# Substitutions in a nanobody designed against a Rhodohalobacter GIY-YIG nuclease family protein

The target was a GIY-YIG nuclease family protein from Rhodohalobacter.

Target sequence: MGMKRNRHIYHVYILTNRHHTVLYIGMTGKGLFRIKEHIDKVNPGFIKKYNVNKLIYMERFTEVTDAIAREKQLKKWSRKKKEWLIGKDNPEWENLFLKYTKSN

Starting nanobody, numbered sequentially rather than by an antibody scheme: EVQLVESGGGVVQPGGSLRLSCAASGSTVKDNIMAWYRQAPGKQRELVALITSESYIISADSVKGRFTISRVNAKDTVYLQMNSLRPEDTALYYCYMVKDEDDELKKYWGQGTLVTVSS

This is the structural model for those sequences.
């Protein structure tokens, strides 16, 4: 995984809890592995308190304008539409954090 | 139909100032993400500054402190005030809008206005 990039990368992501009762949508330019740090900075203890630590969806952007627009759009969507989106790429709702760490 | 028309480009000496305008028709500027991009010859188009519907502003590091994005909602117009211009700011400047139309993100570009910074 030593690929260098000349452009900044942004992610729009969806987190859920163990029981899939909460969907948390966010955006970051600091990489997916720093999502926990980012949320704890903005809302200290949130992930620990609500157990919202399962990454179940992500999209990649090279333009921050497009990432901001997508995050805003997803936040307005119904739960059904978010579930449809998640199901296209991750029908089993696997925790993508665990999937990536296992394959390393 | 959404149209974005830029104006205010021209030739200016290093250290000079220009104000670019982007008039929107067929949509409002207050409800959408508005941005300025630029493309220098032989280079990729790059973000200069954006303003969200909540008036949150992001600017490229290369222009911070020199360029200011703003808007006047009543005129449906977005501005880019460019100060302390440098030769490397020479580029075609584009107005850009991202609009959520029925769960589809639509992207609109202006035709561009040329800014040349040279002595």
């Amino acid at each position: 995984m030593g690929m260098k990039r000349n452009r900044h990368i942004y992610h729009v992501y969806i987190l859920t809890n163990r029981h899939h009762t909460v969907l948390y949508i966010g955006m970051t330019g600091k990489g997916l592995f720093r999502i926990k740090e980012h949320i704890d900075k903005v809302n200290p203890g949130f992930i620990k308190k609500y157990n919202v630590n399962k990454l179940i969806y992500m999209e990649r952007f090279t333009e921050v304008t497009d990432a901001i627009a997508r995050e805003k759009q997803l936040k307005k969507w119904s739960r059904k539409k978010k579930e449809w989106l998640i199901g296209k790429d991750n029908p089993e709702w696997e925790n993508l954090f665990l999937k990536y760490t296992k394959s390393n | 139909e959404v149209q974005l028309v830029e104006s205010g480009g021209g030739v200016v000496q290093p250290g000079g100032s220009l104000r670019l305008s982007c008039a929107a028709s067929g949509s409002t500027v207050k409800d959408n993400i508005m941005a300025w991009y630029r493309q220098a010859p032989g280079k990729q188009r790059e973000l200069v500054a954006l303003i969200t519907s909540e008036s949150y502003i992001i600017s490229a590091d290369s222009v911070k402190g020199r360029f200011t994005i703003s808007r006047v909602n009543a005129k449906d117009t977005v501005y880019l005030q460019m100060n302390s211009l440098r030769p490397e700011d020479t580029a075609l400047y584009y107005c850009y809008m991202v609009k959520d139309e029925d769960d589809e993100l639509k992207k609109y570009w202006g035709q561009g206005t040329l800014v040349t910074v040279s002595s």

All structures and effects on binding described here were computed, and none has been tested by experiment.

## 1. D103->G/L105->H

Versus the starting design, the D103->G/L105->H mutant was predicted to be much the weaker binder. In the binder's CDR3, D103 had hydrogen-bonded to target Q73 and W77 and formed a salt bridge with K81, while L105 lay against target A69, R70 and Q73. The mutant could not be placed reliably on the target, and either the missing carboxylate or the more polar histidine may have been responsible.

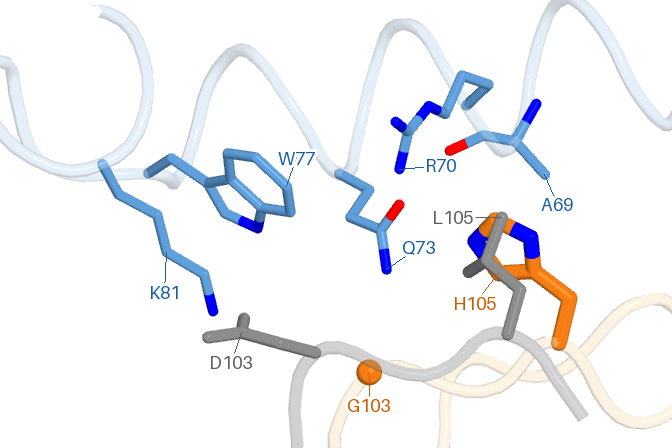
D103->G/L105->H near target A69, R70, Q73, W77 and K81, with old side chains in gray, new ones in orange and target residues in blue. The close-ups each come from a single predicted structure, whose polar contacts are dashed; a bond that most other predictions lack is treated as absent in the text.

## 2. D100->L

D100->L left the nanobody an equally good binder in the prediction. Leucine kept this CDR3 position's contact with target Q73 and also reached K76. Elsewhere, binder Y96 and D103 lost their hydrogen bonds to target D66 and W77, respectively, so gains and losses may have cancelled. The starting design remained the running best.

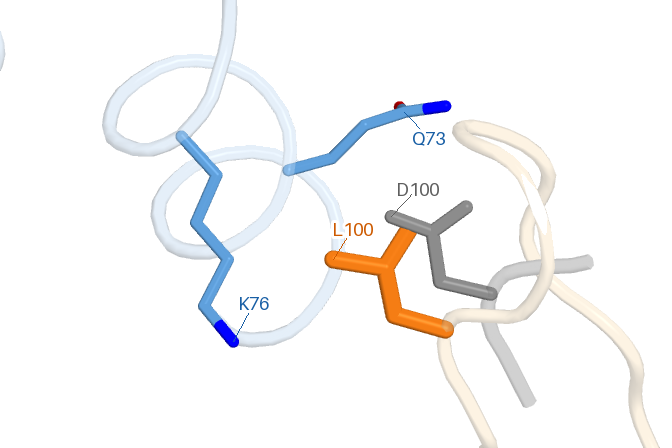
D100->L beside target Q73 and K76.

## 3. E104->L

Engineered into the running best, E104->L was expected to preserve binding, and it was not retained. Glutamate and leucine both merely grazed target Q73, which suggested that this CDR3 side chain contributed little, whether charged or hydrophobic.

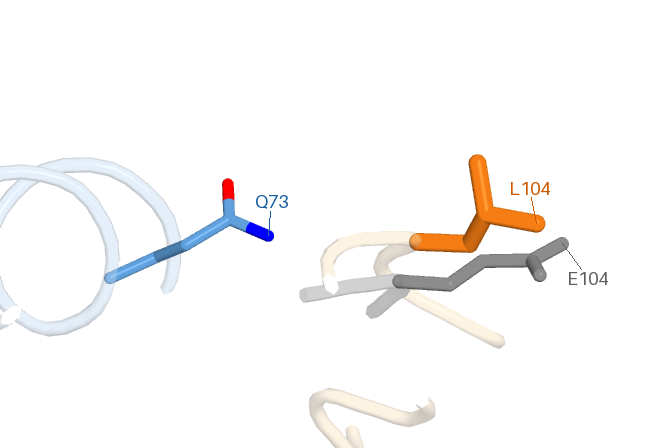
E104->L beside target Q73.

## 4. I33->R

Versus the running best, the I33->R mutant was computed to bind far more weakly. Binder I33, in CDR1, had rested on the nonpolar side chains of I68 and A69 in a target helix. No dependable complex emerged with arginine, which was probably too long and too highly charged for this patch.

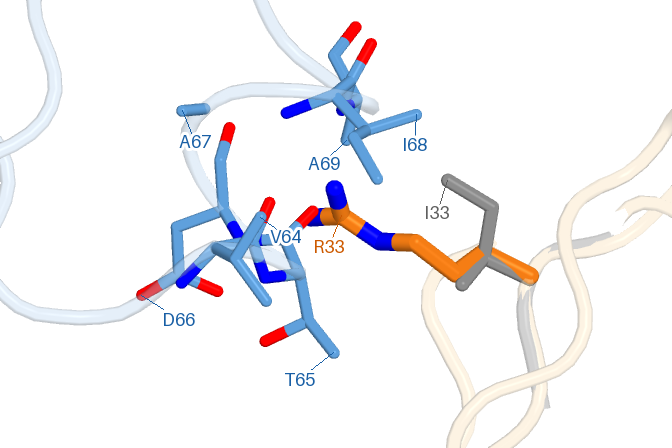
I33->R laid onto the earlier design's pose, with target V64, T65, D66, A67, I68 and A69.

## 5. I33->L/L105->G

I33->L/L105->G left the nanobody a much weaker predicted binder, with no well-defined binding mode. Leucine altered the branching of the side chain facing target I68 and A69, while glycine removed the one covering A69, R70 and Q73. Both sides of target A69 were thus disturbed at once, and the two effects could not be separated.

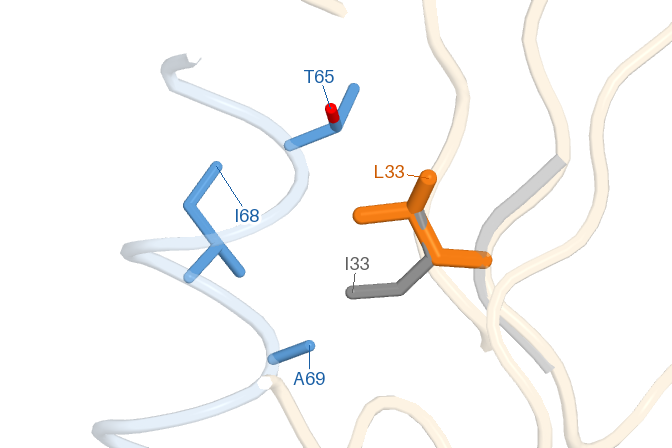
I33->L laid onto the earlier design's pose, with target T65, I68 and A69.

## 6. Y96->W/D100->E

Introduced into the running best, Y96->W/D100->E sharply loosened modeled binding. Binder Y96, at the base of CDR3, had hydrogen-bonded to target D66, and binder D100 had lain against Q73. Tryptophan is bulkier than tyrosine and lacks its hydroxyl, while glutamate extends the acid by one carbon. Either could have explained why the mutant found no convincing position.

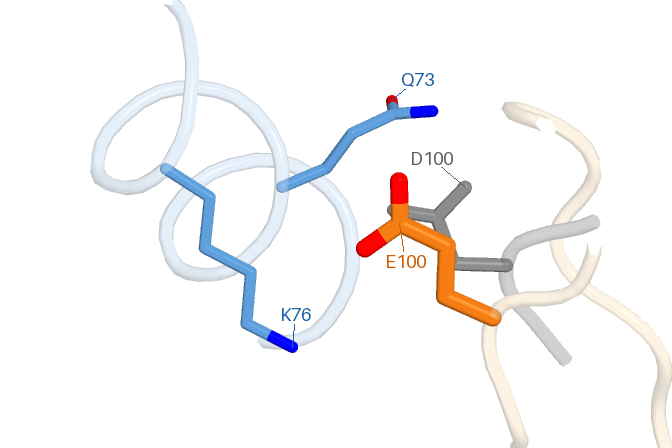
D100->E beside target Q73 and K76.

## 7. I33->V

Versus the running best, the I33->V mutant was predicted to be the stronger binder. Valine retained the contacts with target I68 and A69 and added one with T65. Being nonpolar and beta-branched like isoleucine, but one carbon smaller, it may have let the helix sit closer. This mutant became the running best.

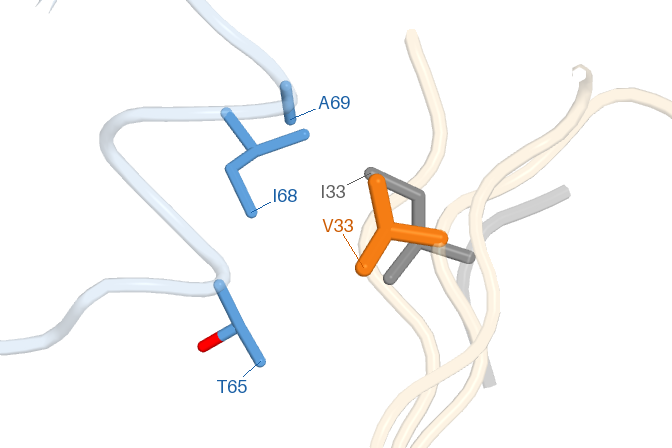
I33->V beside target T65, I68 and A69.

## 8. D100->Y

D100->Y left the nanobody a far weaker binder by prediction. In the running best, binder D100 both touched and hydrogen-bonded to target Q73, whereas the tyrosine mutant yielded no trustworthy complex. Since leucine had been tolerated earlier, the bulk of the ring was a likelier cause than the loss of charge.

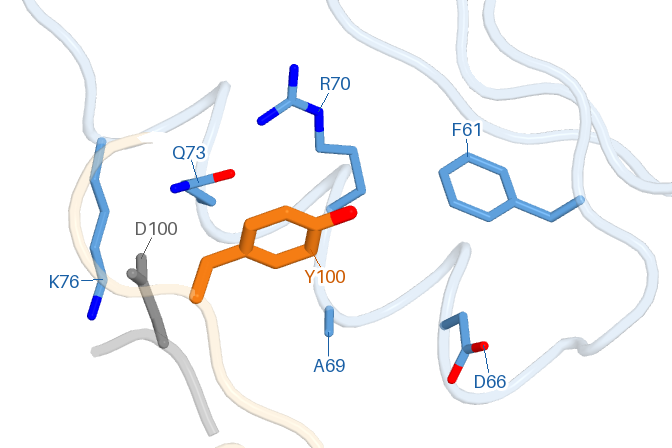
D100->Y with target F61, D66, A69, R70, Q73 and K76.

## 9. E104->S/L105->Q

Engineered into the running best, E104->S/L105->Q tightened predicted binding, and both substitutions were carried forward. Binder Q105 covered target A69, R70 and Q73 as leucine had, and added a hydrogen bond to the backbone of A69. Binder S104 made a backbone hydrogen bond to Q73, which glutamate had only brushed.

The nanobody also shifted on the target. Its T52 met target K72, and its E101 and D102 formed backbone hydrogen bonds to Q73 and K81, respectively. Binder V33 and Y37 no longer packed against T65, and D100 lost its hydrogen bond to Q73. Glutamine plausibly suited this partly polar surface, although this mutant alone could not apportion the credit.

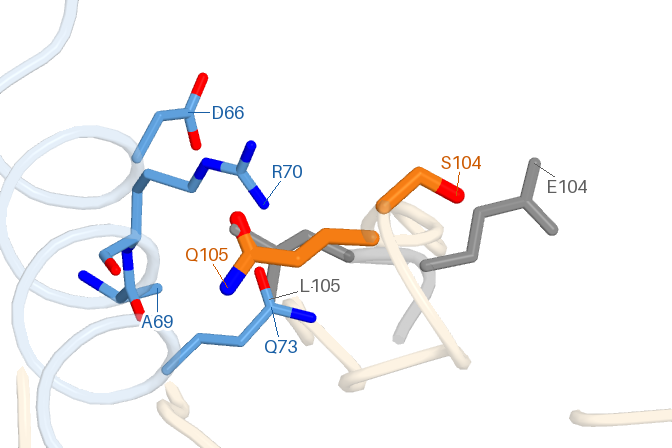
E104->S/L105->Q with target D66, A69, R70 and Q73.

## 10. T52->V

Versus the running best, the T52->V mutant was computed to bind more strongly, and it became the new running best. Valine, in CDR2, kept threonine's contact with target K72. Replacing a hydroxyl with a methyl probably gave a better match to the hydrocarbon stem of that lysine. Binder Y56 also came to rest on target I68, and the improvement came despite the loss of the salt bridge between binder E54 and K72.

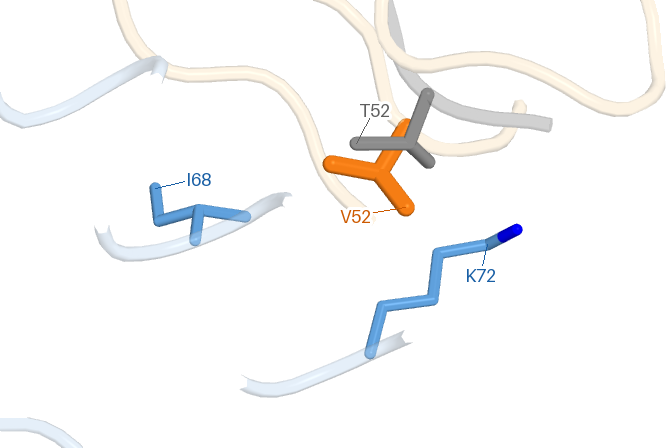
T52->V beside target I68 and K72.

## 11. Y56->R

Y56->R left the nanobody an equally good binder in the model and was not adopted. At this CDR2 position, tyrosine's nonpolar contact with target I68 gave way to a salt bridge between arginine and target E71. The two interactions appeared to be of similar value.

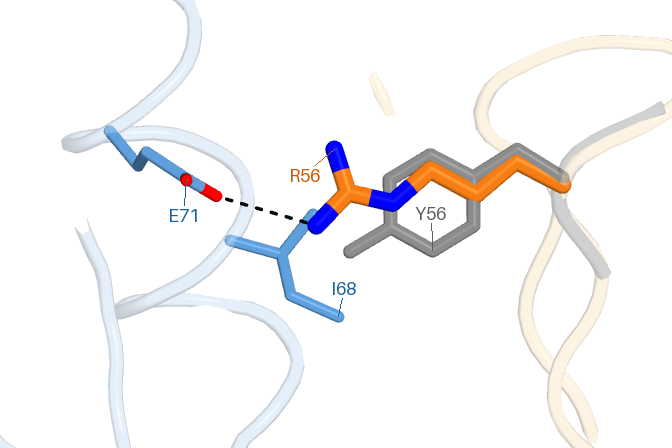
Y56->R beside target I68 and E71.

## 12. S104->Y

Placed in the running best, S104->Y was predicted to preserve binding, and serine was kept. The hydrogen bond to target Q73 survived, presumably because it came from the binder's backbone and needed no particular side chain. Neighboring binder D103 exchanged its packing on target W77 for a salt bridge with K81.

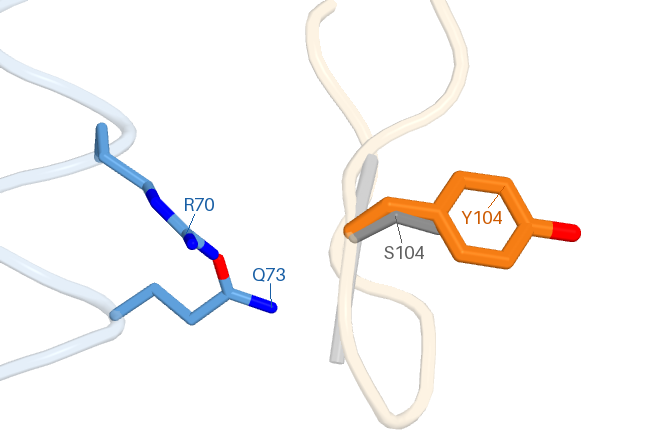
S104->Y beside target R70 and Q73.

## 13. D31->T/Y56->R

Versus the running best, the D31->T/Y56->R mutant was expected to bind about equally well, so neither substitution was kept. Binder R56 again traded target I68 for E71. In CDR1, T31 made a backbone hydrogen bond to target K72, which aspartate had scarcely reached. As Y56->R alone had been neutral, this extra bond seemed to add little.

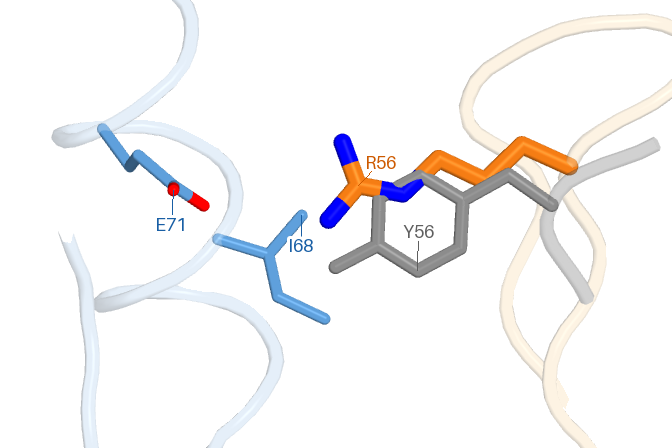
Y56->R, from the double mutant, beside target I68 and E71.

## 14. Q105->L

Q105->L left the nanobody a weaker predicted binder. The restored leucine still covered target A69, R70 and Q73 but could not hydrogen-bond to the backbone of A69. Several earlier contacts returned, including those of binder V33 and Y37 with target T65. Meanwhile, binder D100 lost a salt bridge to K76, and D102 and D103 lost backbone hydrogen bonds to K81 and R70, respectively. This single reversion supported keeping glutamine, whose amide probably helped to position the whole loop.

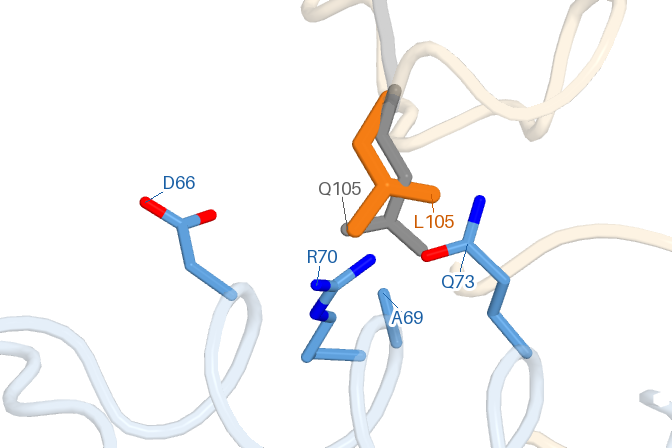
Q105->L with target D66, A69, R70 and Q73.

## 15. L50->H/E101->N

Engineered into the running best, L50->H/E101->N loosened computed binding. In CDR2, H50 kept leucine's contacts with target T65 and I68 and added a hydrogen bond to T65. In CDR3, N101 was as marginal to target Q73 as glutamate had been, while binder D102 gained a backbone hydrogen bond to that residue. These contacts did not explain the decline. Burying a polar ring against I68 may have been costly, but neither substitution was examined alone.

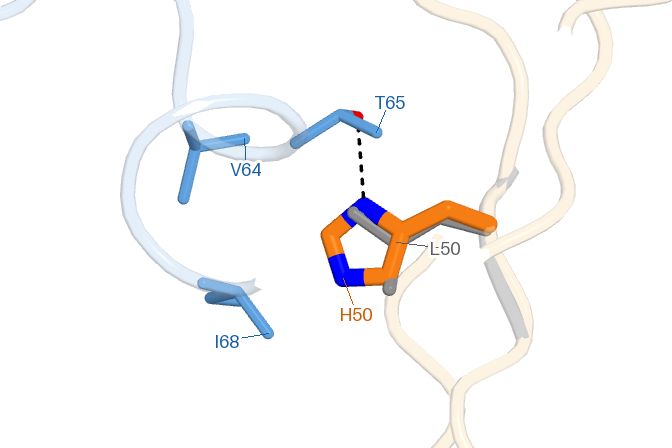
L50->H beside target V64, T65 and I68.

## 16. V33->L/V98->G

Versus the running best, the V33->L/V98->G mutant was predicted to be much the weaker binder, and its placement was uncertain. Both binder valines, one in CDR1 and one in CDR3, had pressed against target A69. Enlarging one and removing the other's side chain probably spoiled the fit around this small residue, although their separate contributions remained unknown.

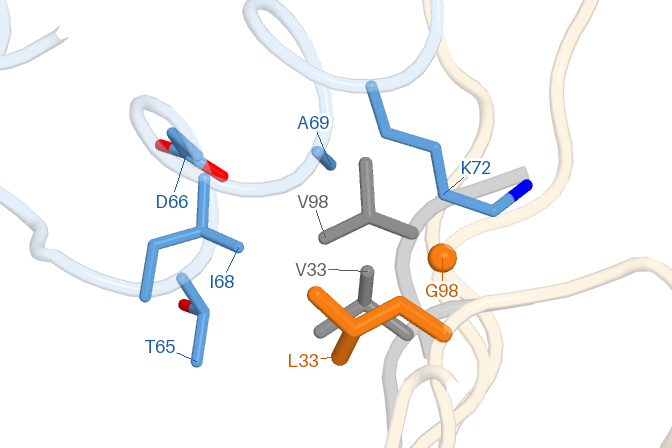
V33->L/V98->G with target T65, D66, I68, A69 and K72.

## 17. D100->A

D100->A left the nanobody a far weaker binder in the prediction. Alanine touched target A69 and Q73 but could not maintain the salt bridge to K76. Binder Y96, D102 and D103 also lost their hydrogen bonds to target D66, K81 and R70, respectively, which renewed packing on T65 evidently did not offset. Leucine had been tolerated here in the starting design and tyrosine had later fared badly, so intermediate size may have mattered in addition to charge.

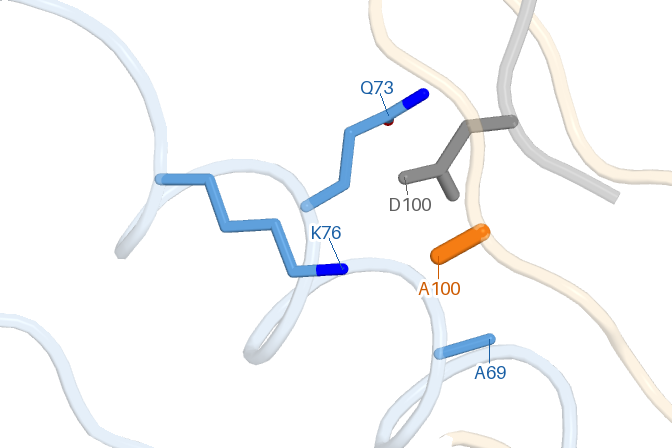
D100->A beside target A69, Q73 and K76.

## 18. K107->D

Introduced into the running best, K107->D greatly loosened predicted binding, and no reliable complex was obtained. Binder K107, in CDR3, had formed a salt bridge with target D66. Aspartate removed that pairing and probably replaced it with repulsion between two acids.

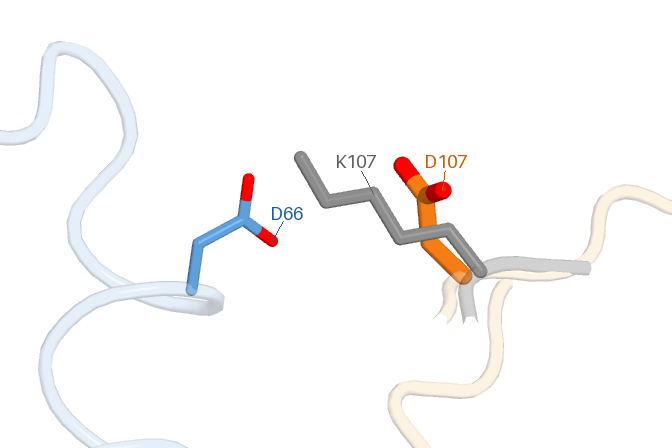
K107->D laid onto the earlier design's pose, with target D66.

## What the predictions favored against this target

The best design overall was mutant 10, which carried I33->V/T52->V/E104->S/L105->Q. It was predicted to bind far better than the starting design, although its interface was modeled with only moderate confidence.

Final sequence: EVQLVESGGGVVQPGGSLRLSCAASGSTVKDNVMAWYRQAPGKQRELVALIVSESYIISADSVKGRFTISRVNAKDTVYLQMNSLRPEDTALYYCYMVKDEDDSQKKYWGQGTLVTVSS

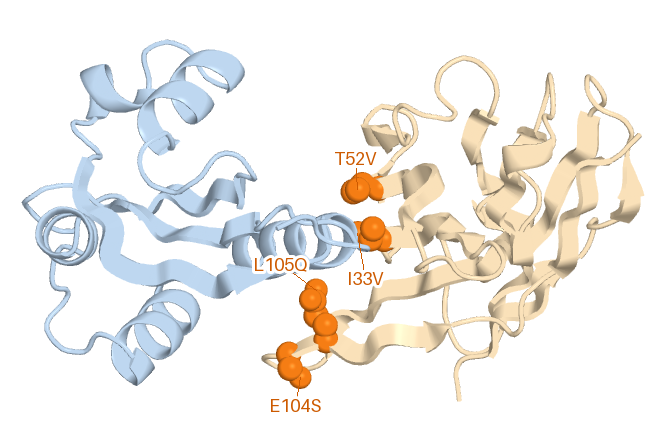
The final complex, with the target in pale blue, the binder in pale orange and the side chains that differ from the start as orange spheres.

The interface centered on the helical stretch of the target from T65 to K76. The predictions favored compact nonpolar side chains at its core, with binder V33 and V98 against A69, L50 against T65 and I68, and V52 against K72. At binder position 105 they favored glutamine, which combined packing with a hydrogen bond to the backbone of A69.

Polar contacts surrounded this core. Single substitutions supported a positive charge at binder position 107, opposite target D66, and a medium-sized residue at 100, where aspartate paired with K76. Binder Y37 and Y96 hydrogen-bonded near the start of the helix, and D103 reached R70, W77 and W84, but these residues were never varied alone. Binder position 104 accepted diverse side chains, and position 56 accepted either tyrosine against I68 or arginine toward E71.

The predictions disfavored arginine at binder position 33, alanine or tyrosine at 100, and aspartate at 107. Glycine at 98, 103 or 105 also appeared risky, though it was seen only in double mutants. An added hydrogen bond or salt bridge did not in itself ensure stronger predicted binding, and close fit along the helix appeared to matter more.